# Designing a minibinder for an Lrp/AsnC family regulator

The target is an Lrp/AsnC family transcriptional regulator from Pseudomonadota.

Target sequence: MDDLDRKLIAQLRLDGRMPVAMLAAKLDVSRGTIQKRLDKLINSNAIRGFTVRTREEIDTNILRAMMNIKTSGKKPAAIIKALNGLPEVVALYTTNGVWDYVAELRAETLADFDRVLREVRSIDGVATTETSLLLGSV

Starting binder sequence: SPEEEEEAAIMALVRIIIRRGDDEGAKALIFALRNHPRRGSRFIRRAIRLLEVARLILRYEREQRRRRRRRRRQ

Predicted complex (target, then binder):
């Protein structure tokens, strides 16, 4: 990934719908160059997709939380695979200190949230969890 | 507006209850919110949902602590 690719991604983070002509003008390259670089970035999974950001009231049904996870230390690959297999786990991070992992949880219903808490606790090697419900941004 | 002021006050109370781990306070506030004149609104429904999830989390973490205490005593 070179400097032009990074600049292209930066522009698309600001406006994912920016026309190729405007990208070309802003980055001082041809439209063809922009299109080739976009195709490369998408095909290589450097750009994994596009999404929308909405105001929080549109997503008021969504429950979000951060879960701290302590494990036994055995078979970390299996534990990571099991955690990532849960649809409600939208991101998983390793961390330092008392906890081994932090999971970002997103669930649409109380029942789905209950299921993910139960399923995480059932994973062989998960010892302790502590969950912080995200009430809103400040 | 008076509606916005009430919603800010309700959310402040929700945050205090959840931060303190106050299960009985959460139960009481859920009951009150279910009888609120605007109980069908997105705001009231979300406030209830947050309290319900908080109560669920408290239950799981309490059960987790009880299991750990029993193992230490054995």
């Amino acid at each position: 990934m070179d400097d032009l690719d990074r600049k292209l991604i930066a522009q698309l983070r600001l406006d994912g719908r920016m026309p190729v002509a405007m990208l070309a003008a802003k980055l001082d390259v041809s439209r063809g160059t922009i299109q080739k670089r976009l195709d490369k970035l998408i095909n290589s999974n450097a750009i994994r997709g596009f999404t929308v950001r909405t105001r929080e009231e549109i997503d008021t049904n969504i429950l979000r939380a951060m879960m701290n996870i302590k494990t036994s230390g055995k078979k970390p690959a299996a534990i990571i695979k099991a955690l990532n297999g849960l649809p409600e786990v939208v991101a998983l991070y390793t961390t330092n200190g008392v906890w081994d992992y932090v999971a970002e949880l997103r669930a649409e219903t109380l029942a789905d949230f209950d299921r993910v808490l139960r399923e995480v606790r059932s994973i062989d090697g998960v010892a302790t969890t502590e969950t912080s419900l995200l009430l809103g941004s400040v | 507006s008076p509606e916005e002021e009430e919603e800010a006050a309700i959310m402040a109370l929700v945050r205090i209850i959840i931060r303190r781990g106050d299960d009985e306070g959460a139960k009481a506030l859920i009951f009150a919110l279910r009888n609120h004149p605007r109980r069908g609104s997105r705001f009231i429904r979300r406030a209830i949902r947050l309290l319900e999830v908080a109560r669920l989390i408290l239950r799981y973490e309490r059960e987790q602590r009880r299991r750990r205490r029993r193992r230490r005593r054995q």

All structures and outcomes here are computed predictions, untested by experiment.

## Arg46 to Glu and Glu61 to Thr

In the binder's third helix, Arg46 hydrogen-bonds to the backbone of target Thr60 and Ile62, while Glu61 rests on target Glu130 and bonds to the backbone of Thr131. What do these mutations do to predicted binding?

They impair it, so the starting design remains the template, the best design so far on which each variant is built. Glu46 only grazes target Asn61, and Thr61 has no lasting contact. Both side chains are probably too short to reach the backbone, and glutamate cannot donate hydrogen bonds as arginine does.

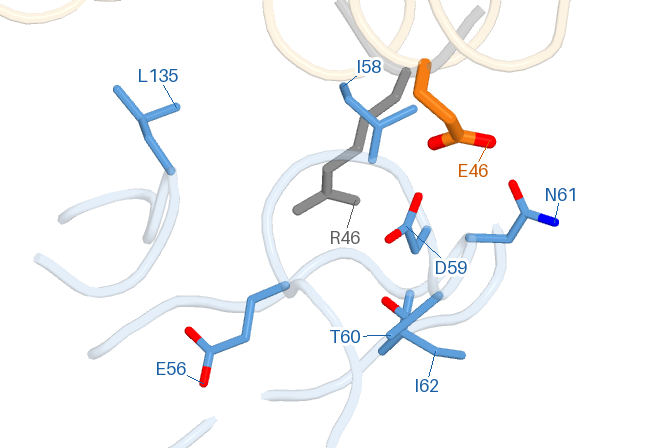
Arg46 to Glu near target Thr60, Asn61 and Ile62, with the old side chain gray, the new one orange and target residues blue. Here and below, any dashes link polar atoms that lie close in one sampled model; a bond that most other predictions lack is treated as absent in the text.

## Leu50 to Asn, Leu56 to Val and Glu63 to His

On the same helix, Leu50 contacts target Leu133 and Leu135, Leu56 contacts Phe113, Asp114 and Leu117, and Glu63 forms a salt bridge with Arg121. What is the predicted consequence for binding?

A steep decline. Asn50 sets a polar amide against the same leucines, Val56 meets target Leu110 and Asp114, and His63 loses the salt bridge. Poorer hydrophobic packing and the missing charge pair could both contribute.

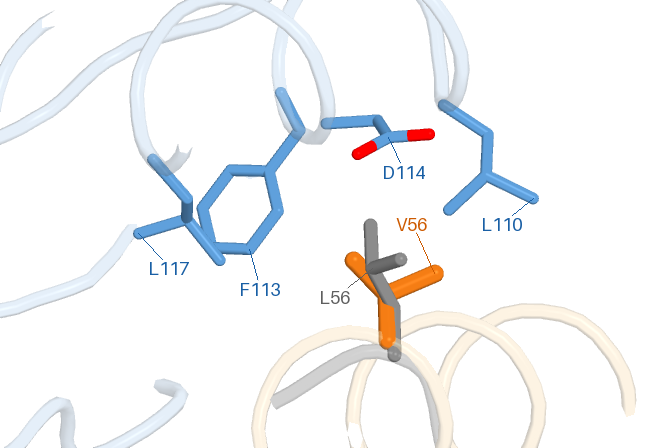
Leu56 to Val beside target Leu110, Phe113, Asp114 and Leu117.

## Arg49 to Tyr, Tyr60 to Phe and Gln64 to Leu

Also in the third helix, Arg49 hydrogen-bonds to target Asn61, Tyr60 to Asp114, and Gln64 to the backbone of Thr129. Is this variant predicted to bind worse than the template?

Yes, much worse. Tyr49 keeps a backbone bond to target Asn61, Phe60 shifts toward Met67 and Val120, and Leu64 touches Thr129 without bonding to it. Losing the glutamine's amide may matter, though this variant cannot separate the effects.

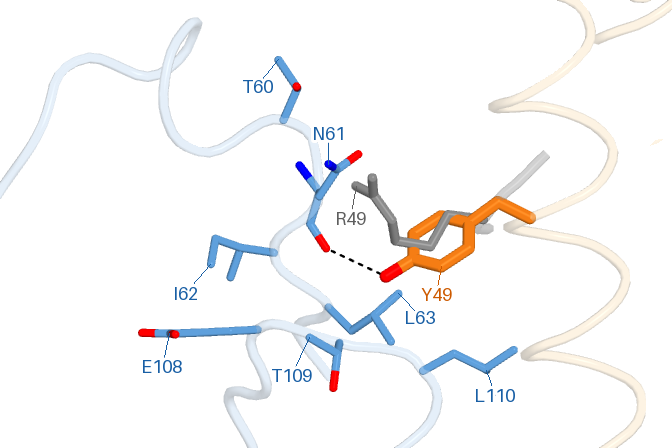
Arg49 to Tyr near target Asn61, Leu63 and Leu110.

## Arg49 to Lys and Leu56 to Asn

Arg49 lies against target Asn61 and Leu63, and Leu56 against Phe113, Asp114 and Leu117. Would this variant be expected to outcompete the template?

No, it would plausibly lose. Lys49 finds backbone bonds at target Asn61 and Glu108, but Asn56 makes only glancing contact. A short polar side chain likely covers this largely hydrophobic patch poorly.

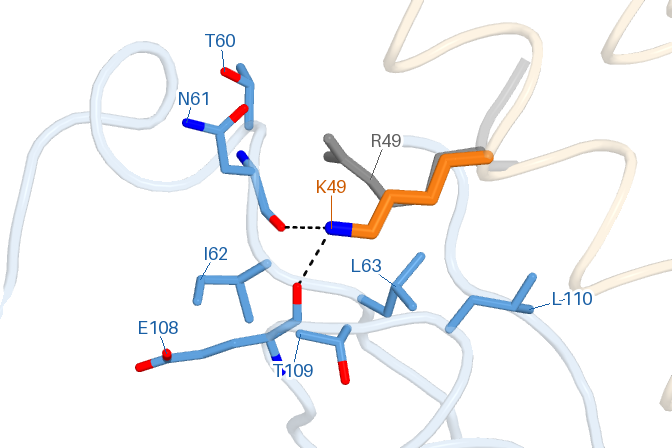
Arg49 to Lys near target Asn61, Leu63 and Glu108.

## Arg15 to Phe, Leu56 to His and Gln64 to His

Arg15, in the binder's first helix, leans on target Leu135. Leu56 meets target Phe113 and Leu117, and Gln64 meets Thr128 and Thr129. Do these mutations push predicted affinity up or down?

Sharply down. The binder has no reliable modelled placement on the target, so there are no contacts to explain the drop.

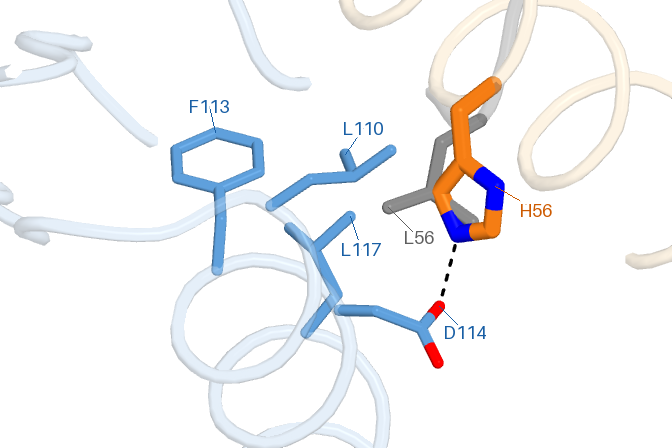
Leu56 to His with target Phe113, Asp114 and Leu117.

## Arg15 to Trp, Arg49 to Tyr and Leu50 to Ile

Arg15 touches target Leu135, Arg49 bonds to Asn61, and Leu50 sits on Leu133 and Leu135. How does the predicted binding respond?

It is essentially unchanged, and the template stays. Trp15 still touches target Leu135, Ile50 contacts Leu63 and Leu135, and Tyr49 bonds to the backbone of Ala107 and Thr109. New contacts seem to offset lost ones, suggesting that Tyr49 alone does not explain the earlier steep drop.

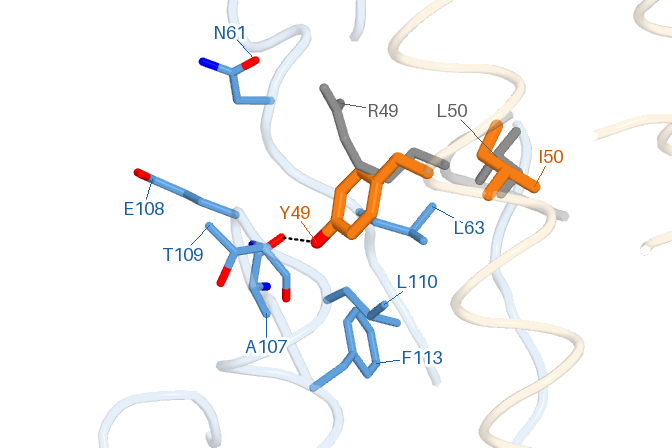
Arg49 to Tyr and Leu50 to Ile near target Leu63, Ala107 and Thr109.

## Ile18 to Tyr and Leu56 to Val

Ile18, in the first helix, rests on target Leu135, while Leu56 reaches Phe113, Asp114 and Leu117. What happens to predicted binding?

Decline. Tyr18 leaves target Leu135 for Ser132 and a backbone bond at Thr131, and Val56 touches just Leu110 and Asp114. The new bond apparently cannot repay the lost hydrophobic contact.

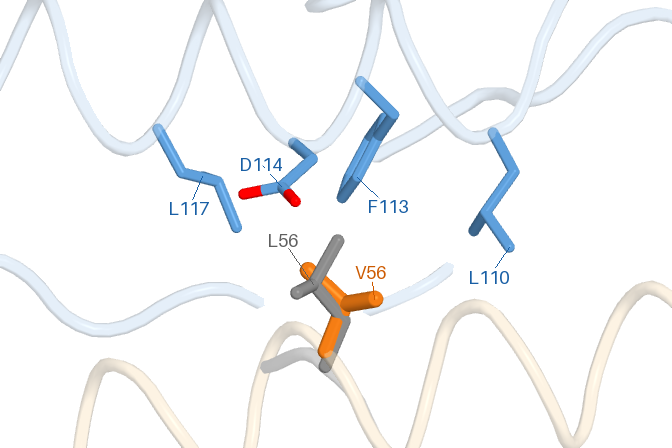
Leu56 to Val among target Leu110, Asp114 and Leu117.

## Arg49 to Leu and Tyr60 to Phe

Arg49 bonds to target Asn61 and touches Leu63. Tyr60 bonds to target Asp114 and lies along Leu117, Arg118 and Arg121. Is this variant a weaker predicted binder than the template?

No, it is stronger, and it becomes the template. Leu49 and Phe60 keep the packing while giving up the hydrogen bonds. Nonpolar groups may be cheaper to bury here because they shed water more easily, though neither mutation can be credited alone. Binder Leu56 now contacts target Leu110 and Asp114.

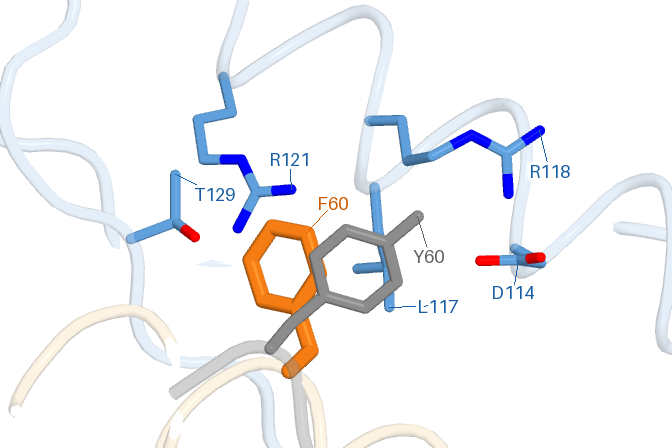
Tyr60 to Phe beside target Asp114, Leu117, Arg118 and Arg121.

## Ile18 to Phe and Leu56 to Val

Ile18 contacts target Leu135, and Leu56 contacts Leu110 and Asp114. Would this variant beat the template for the target?

Probably not, as it is predicted to bind less well. Phe18 adds target Leu133 and Val56 keeps the same partners, although binder Glu61 slips off target Glu130. The contacts offer no clear explanation, but every variant carrying Val56 has lost ground.

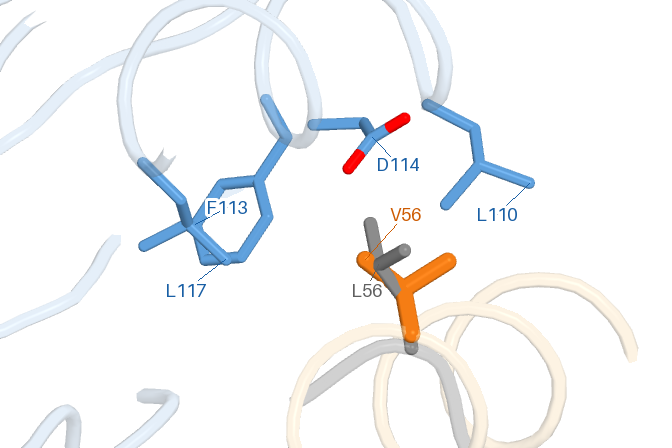
Leu56 to Val near target Leu110 and Asp114.

## Phe60 to Leu and Glu61 to Asp

Phe60 covers target Leu117, Arg118 and Arg121, and Glu61 bonds to the backbone of Thr131. Which way does predicted affinity move?

Down. Leu60 keeps those neighbors, but Asp61 merely brushes target Thr129. Aspartate has the same charge as glutamate with less length, so reach probably matters here.

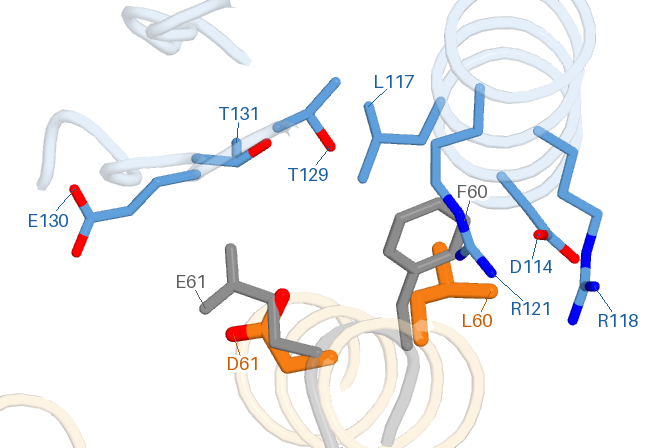
Phe60 to Leu and Glu61 to Asp near target Leu117, Arg121 and Thr131.

## Leu49 to Asn and Leu56 to Thr

Leu49 lies on target Asn61 and Leu63, and Leu56 on Leu110 and Asp114. What effect are these mutations expected to have on binding?

They weaken it. Asn49 hardly meets its neighbors, and Thr56 retains only target Asp114. Small polar side chains likely leave the target's leucines poorly covered.

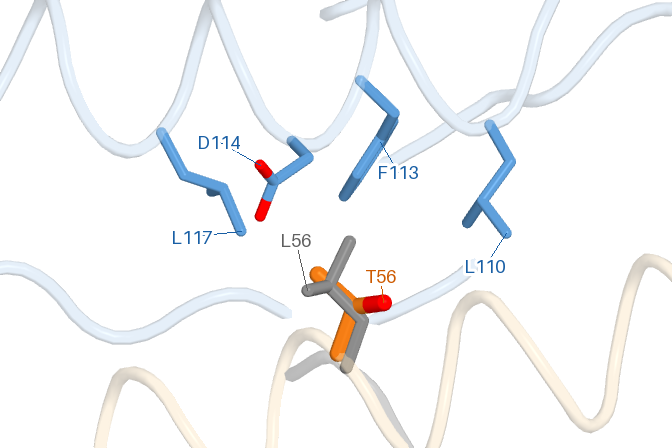
Leu56 to Thr beside target Leu110 and Asp114.

## Leu56 to Tyr, Glu61 to Asn and Glu63 to Asp

Leu56 touches target Leu110 and Asp114, Glu61 bonds to the Thr131 backbone, and Glu63 pairs with Arg121. How would you sum up the predicted change in binding?

A large decline. Tyr56 gains a hydrogen bond to target Asp114, but Asn61 and Asp63 lose the backbone bond and the salt bridge. Shortening both glutamates may cost more than the tyrosine offers.

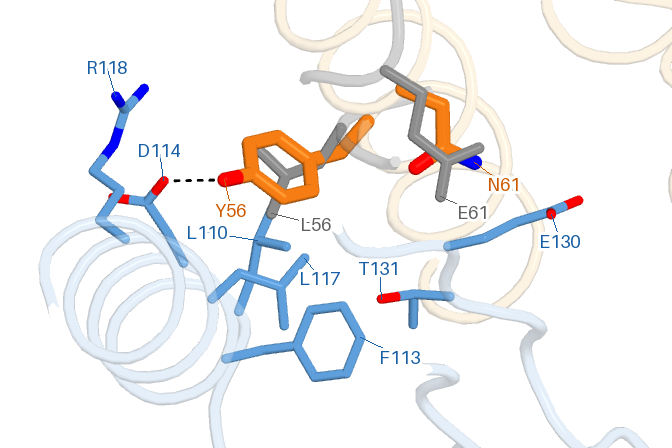
Leu56 to Tyr and Glu61 to Asn near target Asp114, Glu130 and Thr131.

## Arg42 to Ala, Val53 to Ala and Leu58 to Ile

In the third helix, Arg42 touches target Thr60, Val53 nestles among Leu63, Leu110, Phe113 and Leu133, and Leu58 has no persistent target contact. Does this variant bind worse than the template in the prediction?

No, it binds better and becomes the template. Ala42 scarcely reaches target Thr60, Ala53 keeps all its neighbors but Leu110, and Ile58 stays off the target. The contacts do not explain the gain. Alanine favors helices and might let this one sit closer, but no mutation is isolated.

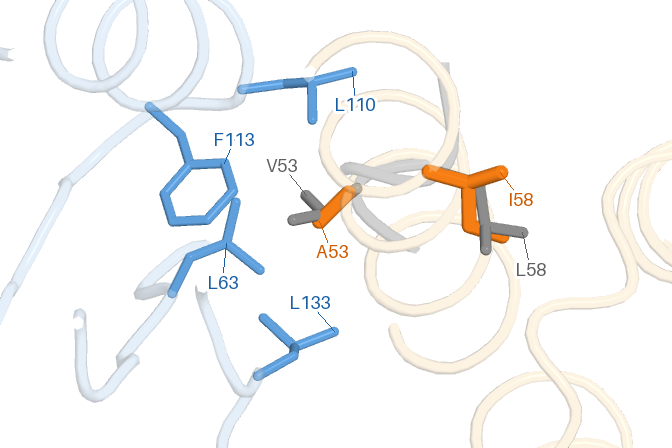
Val53 to Ala and Leu58 to Ile, with target Leu63, Phe113 and Leu133.

## Arg15 to Trp, Ile57 to Trp and Phe60 to Gln

Arg15 meets target Leu135. Ile57, in the third helix, fits against target Phe113, Thr131 and Leu133, and Phe60 against Leu117, Arg118 and Arg121. Could this variant outcompete the template?

No, it is predicted to lose badly. Trp15 keeps its contact and Gln60 bonds to target Asp114, but Trp57 leaves Phe113 and Leu133, and binder Glu61 loses its backbone bond. Tryptophan may be too bulky at position 57, and glutamine offers less hydrophobic surface than a ring.

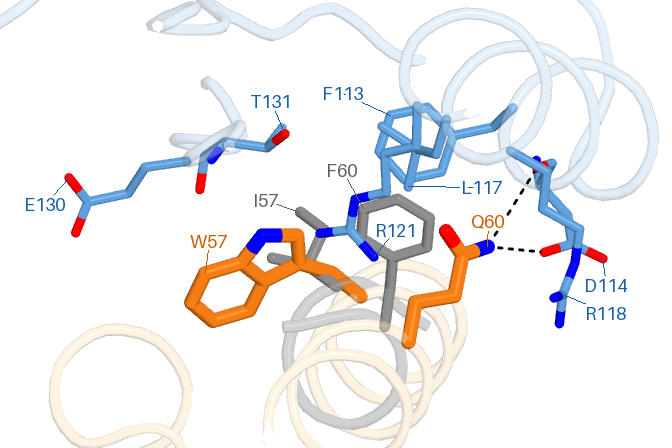
Phe60 to Gln and Ile57 to Trp near target Phe113, Asp114, Leu117 and Thr131.

## Ala53 to Pro and Gln64 to Glu

Ala53 faces target Leu63, Phe113 and Leu133, while Gln64 touches Thr128 and bonds to the Thr129 backbone. Does predicted affinity rise or fall?

It falls steeply. Pro53 keeps those neighbors and adds target Leu110, but Glu64 abandons both threonines for Arg121, and binder Arg46 loses its bond to target Ile62. Proline probably distorts the helix, and glutamate lacks glutamine's hydrogen-bond donor.

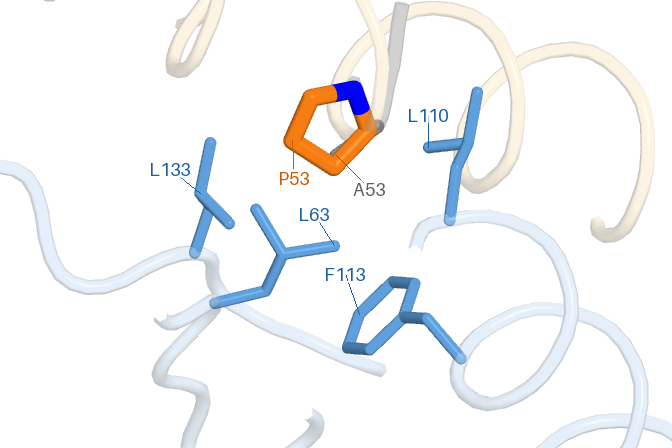
Ala53 to Pro among target Leu63, Leu110, Phe113 and Leu133.

## Ala54 to Gly, Leu56 to Gln and Glu61 to Arg

Ala54, mid-helix, grazes target Leu133, Leu56 contacts Leu110 and Asp114, and Glu61 bonds to the Thr131 backbone. What do these mutations do to modelled binding?

They impair it greatly. Gly54 and Gln56 keep the same neighbors, but Arg61 loses the backbone bond. Glycine may also loosen the helix, and glutamine is a poor match for the target's leucine.

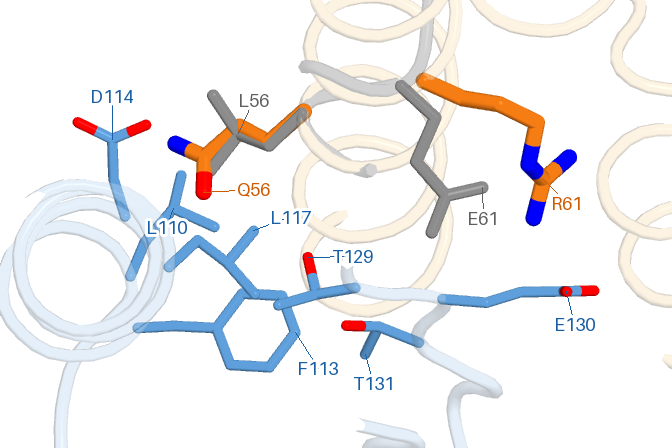
Leu56 to Gln and Glu61 to Arg near target Leu110, Asp114 and Thr131.

## Ile57 to Ser and Glu63 to Asp

Ile57 presses against target Phe113, Thr131 and Leu133, and Glu63 pairs with Arg121. What is the forecast for binding?

Decline. Asp63 keeps the salt bridge this time, while Ser57 only skims target Leu117 and Thr131. Lost hydrophobic packing is the likelier cause.

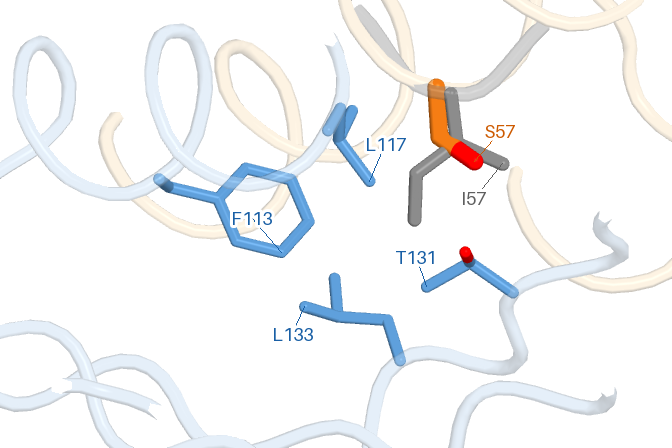
Ile57 to Ser near target Phe113, Thr131 and Leu133.

## Ala42 to Val and Arg68 to Glu

Toward opposite ends of the third helix, Ala42 brushes target Thr60 and Arg68 brushes Thr128. Is this variant predicted to bind worse than the template?

No, it is about equivalent, and the template stays. Val42 rests on target Thr60 and Glu68 hydrogen-bonds to Thr128. Such exposed edge contacts probably add little.

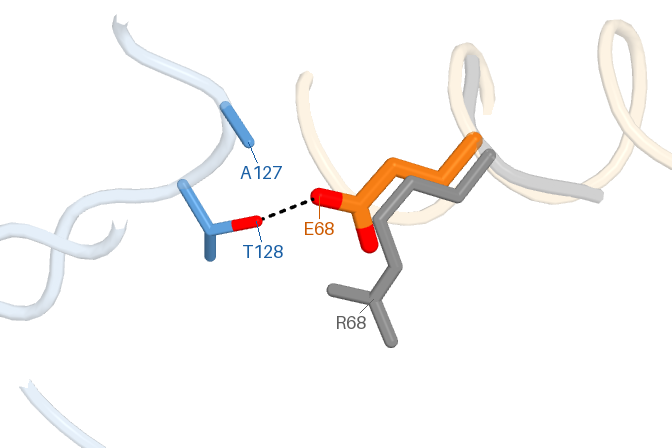
Arg68 to Glu beside target Ala127 and Thr128.

## The final design and what the target wants

The best design overall carries Arg42 to Ala, Arg49 to Leu, Val53 to Ala, Leu58 to Ile and Tyr60 to Phe. It is predicted to bind better than the start, with a confidently modelled interface.

Final binder sequence: SPEEEEEAAIMALVRIIIRRGDDEGAKALIFALRNHPRRGSAFIRRAILLLEAARLIIRFEREQRRRRRRRRRQ

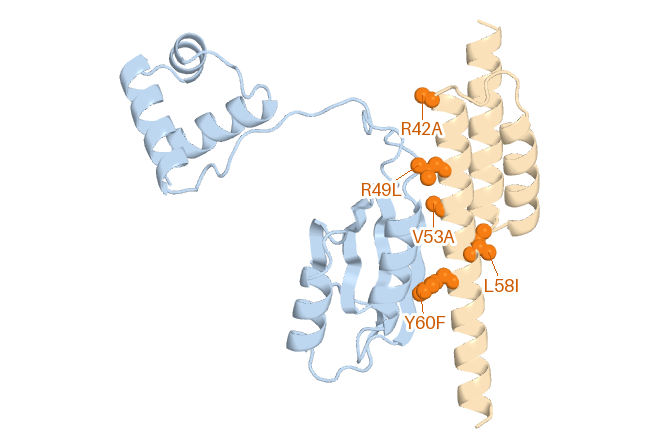
The final complex, with the target pale blue, the binder pale orange and side chains that differ from the start as orange spheres.

The predictions favor a helix with a hydrophobic face against target Leu63, Leu110, Phe113, Leu117 and Leu133. On the binder, that means leucine at 49, 50 and 56, a small alanine at 53, isoleucine at 57 and phenylalanine at 60. Arg15 and Ile18 help cover target Leu135 from the first helix.

Around that face, they favor long polar side chains on the binder: Arg46 for the backbone of target Thr60 and Ile62, Glu61 for that of Thr131, Gln64 for that of Thr129, and Glu63 to pair with Arg121. Every variant replacing Leu56, Glu61 or Gln64 fares worse, though always alongside other mutations, so individual roles remain inferences.

The predictions argue against small polar residues on the hydrophobic face, tryptophan at 57, shortened polar anchors, and proline or glycine in the middle of the helix. An added hydrogen bond does not, by itself, signal stronger predicted binding.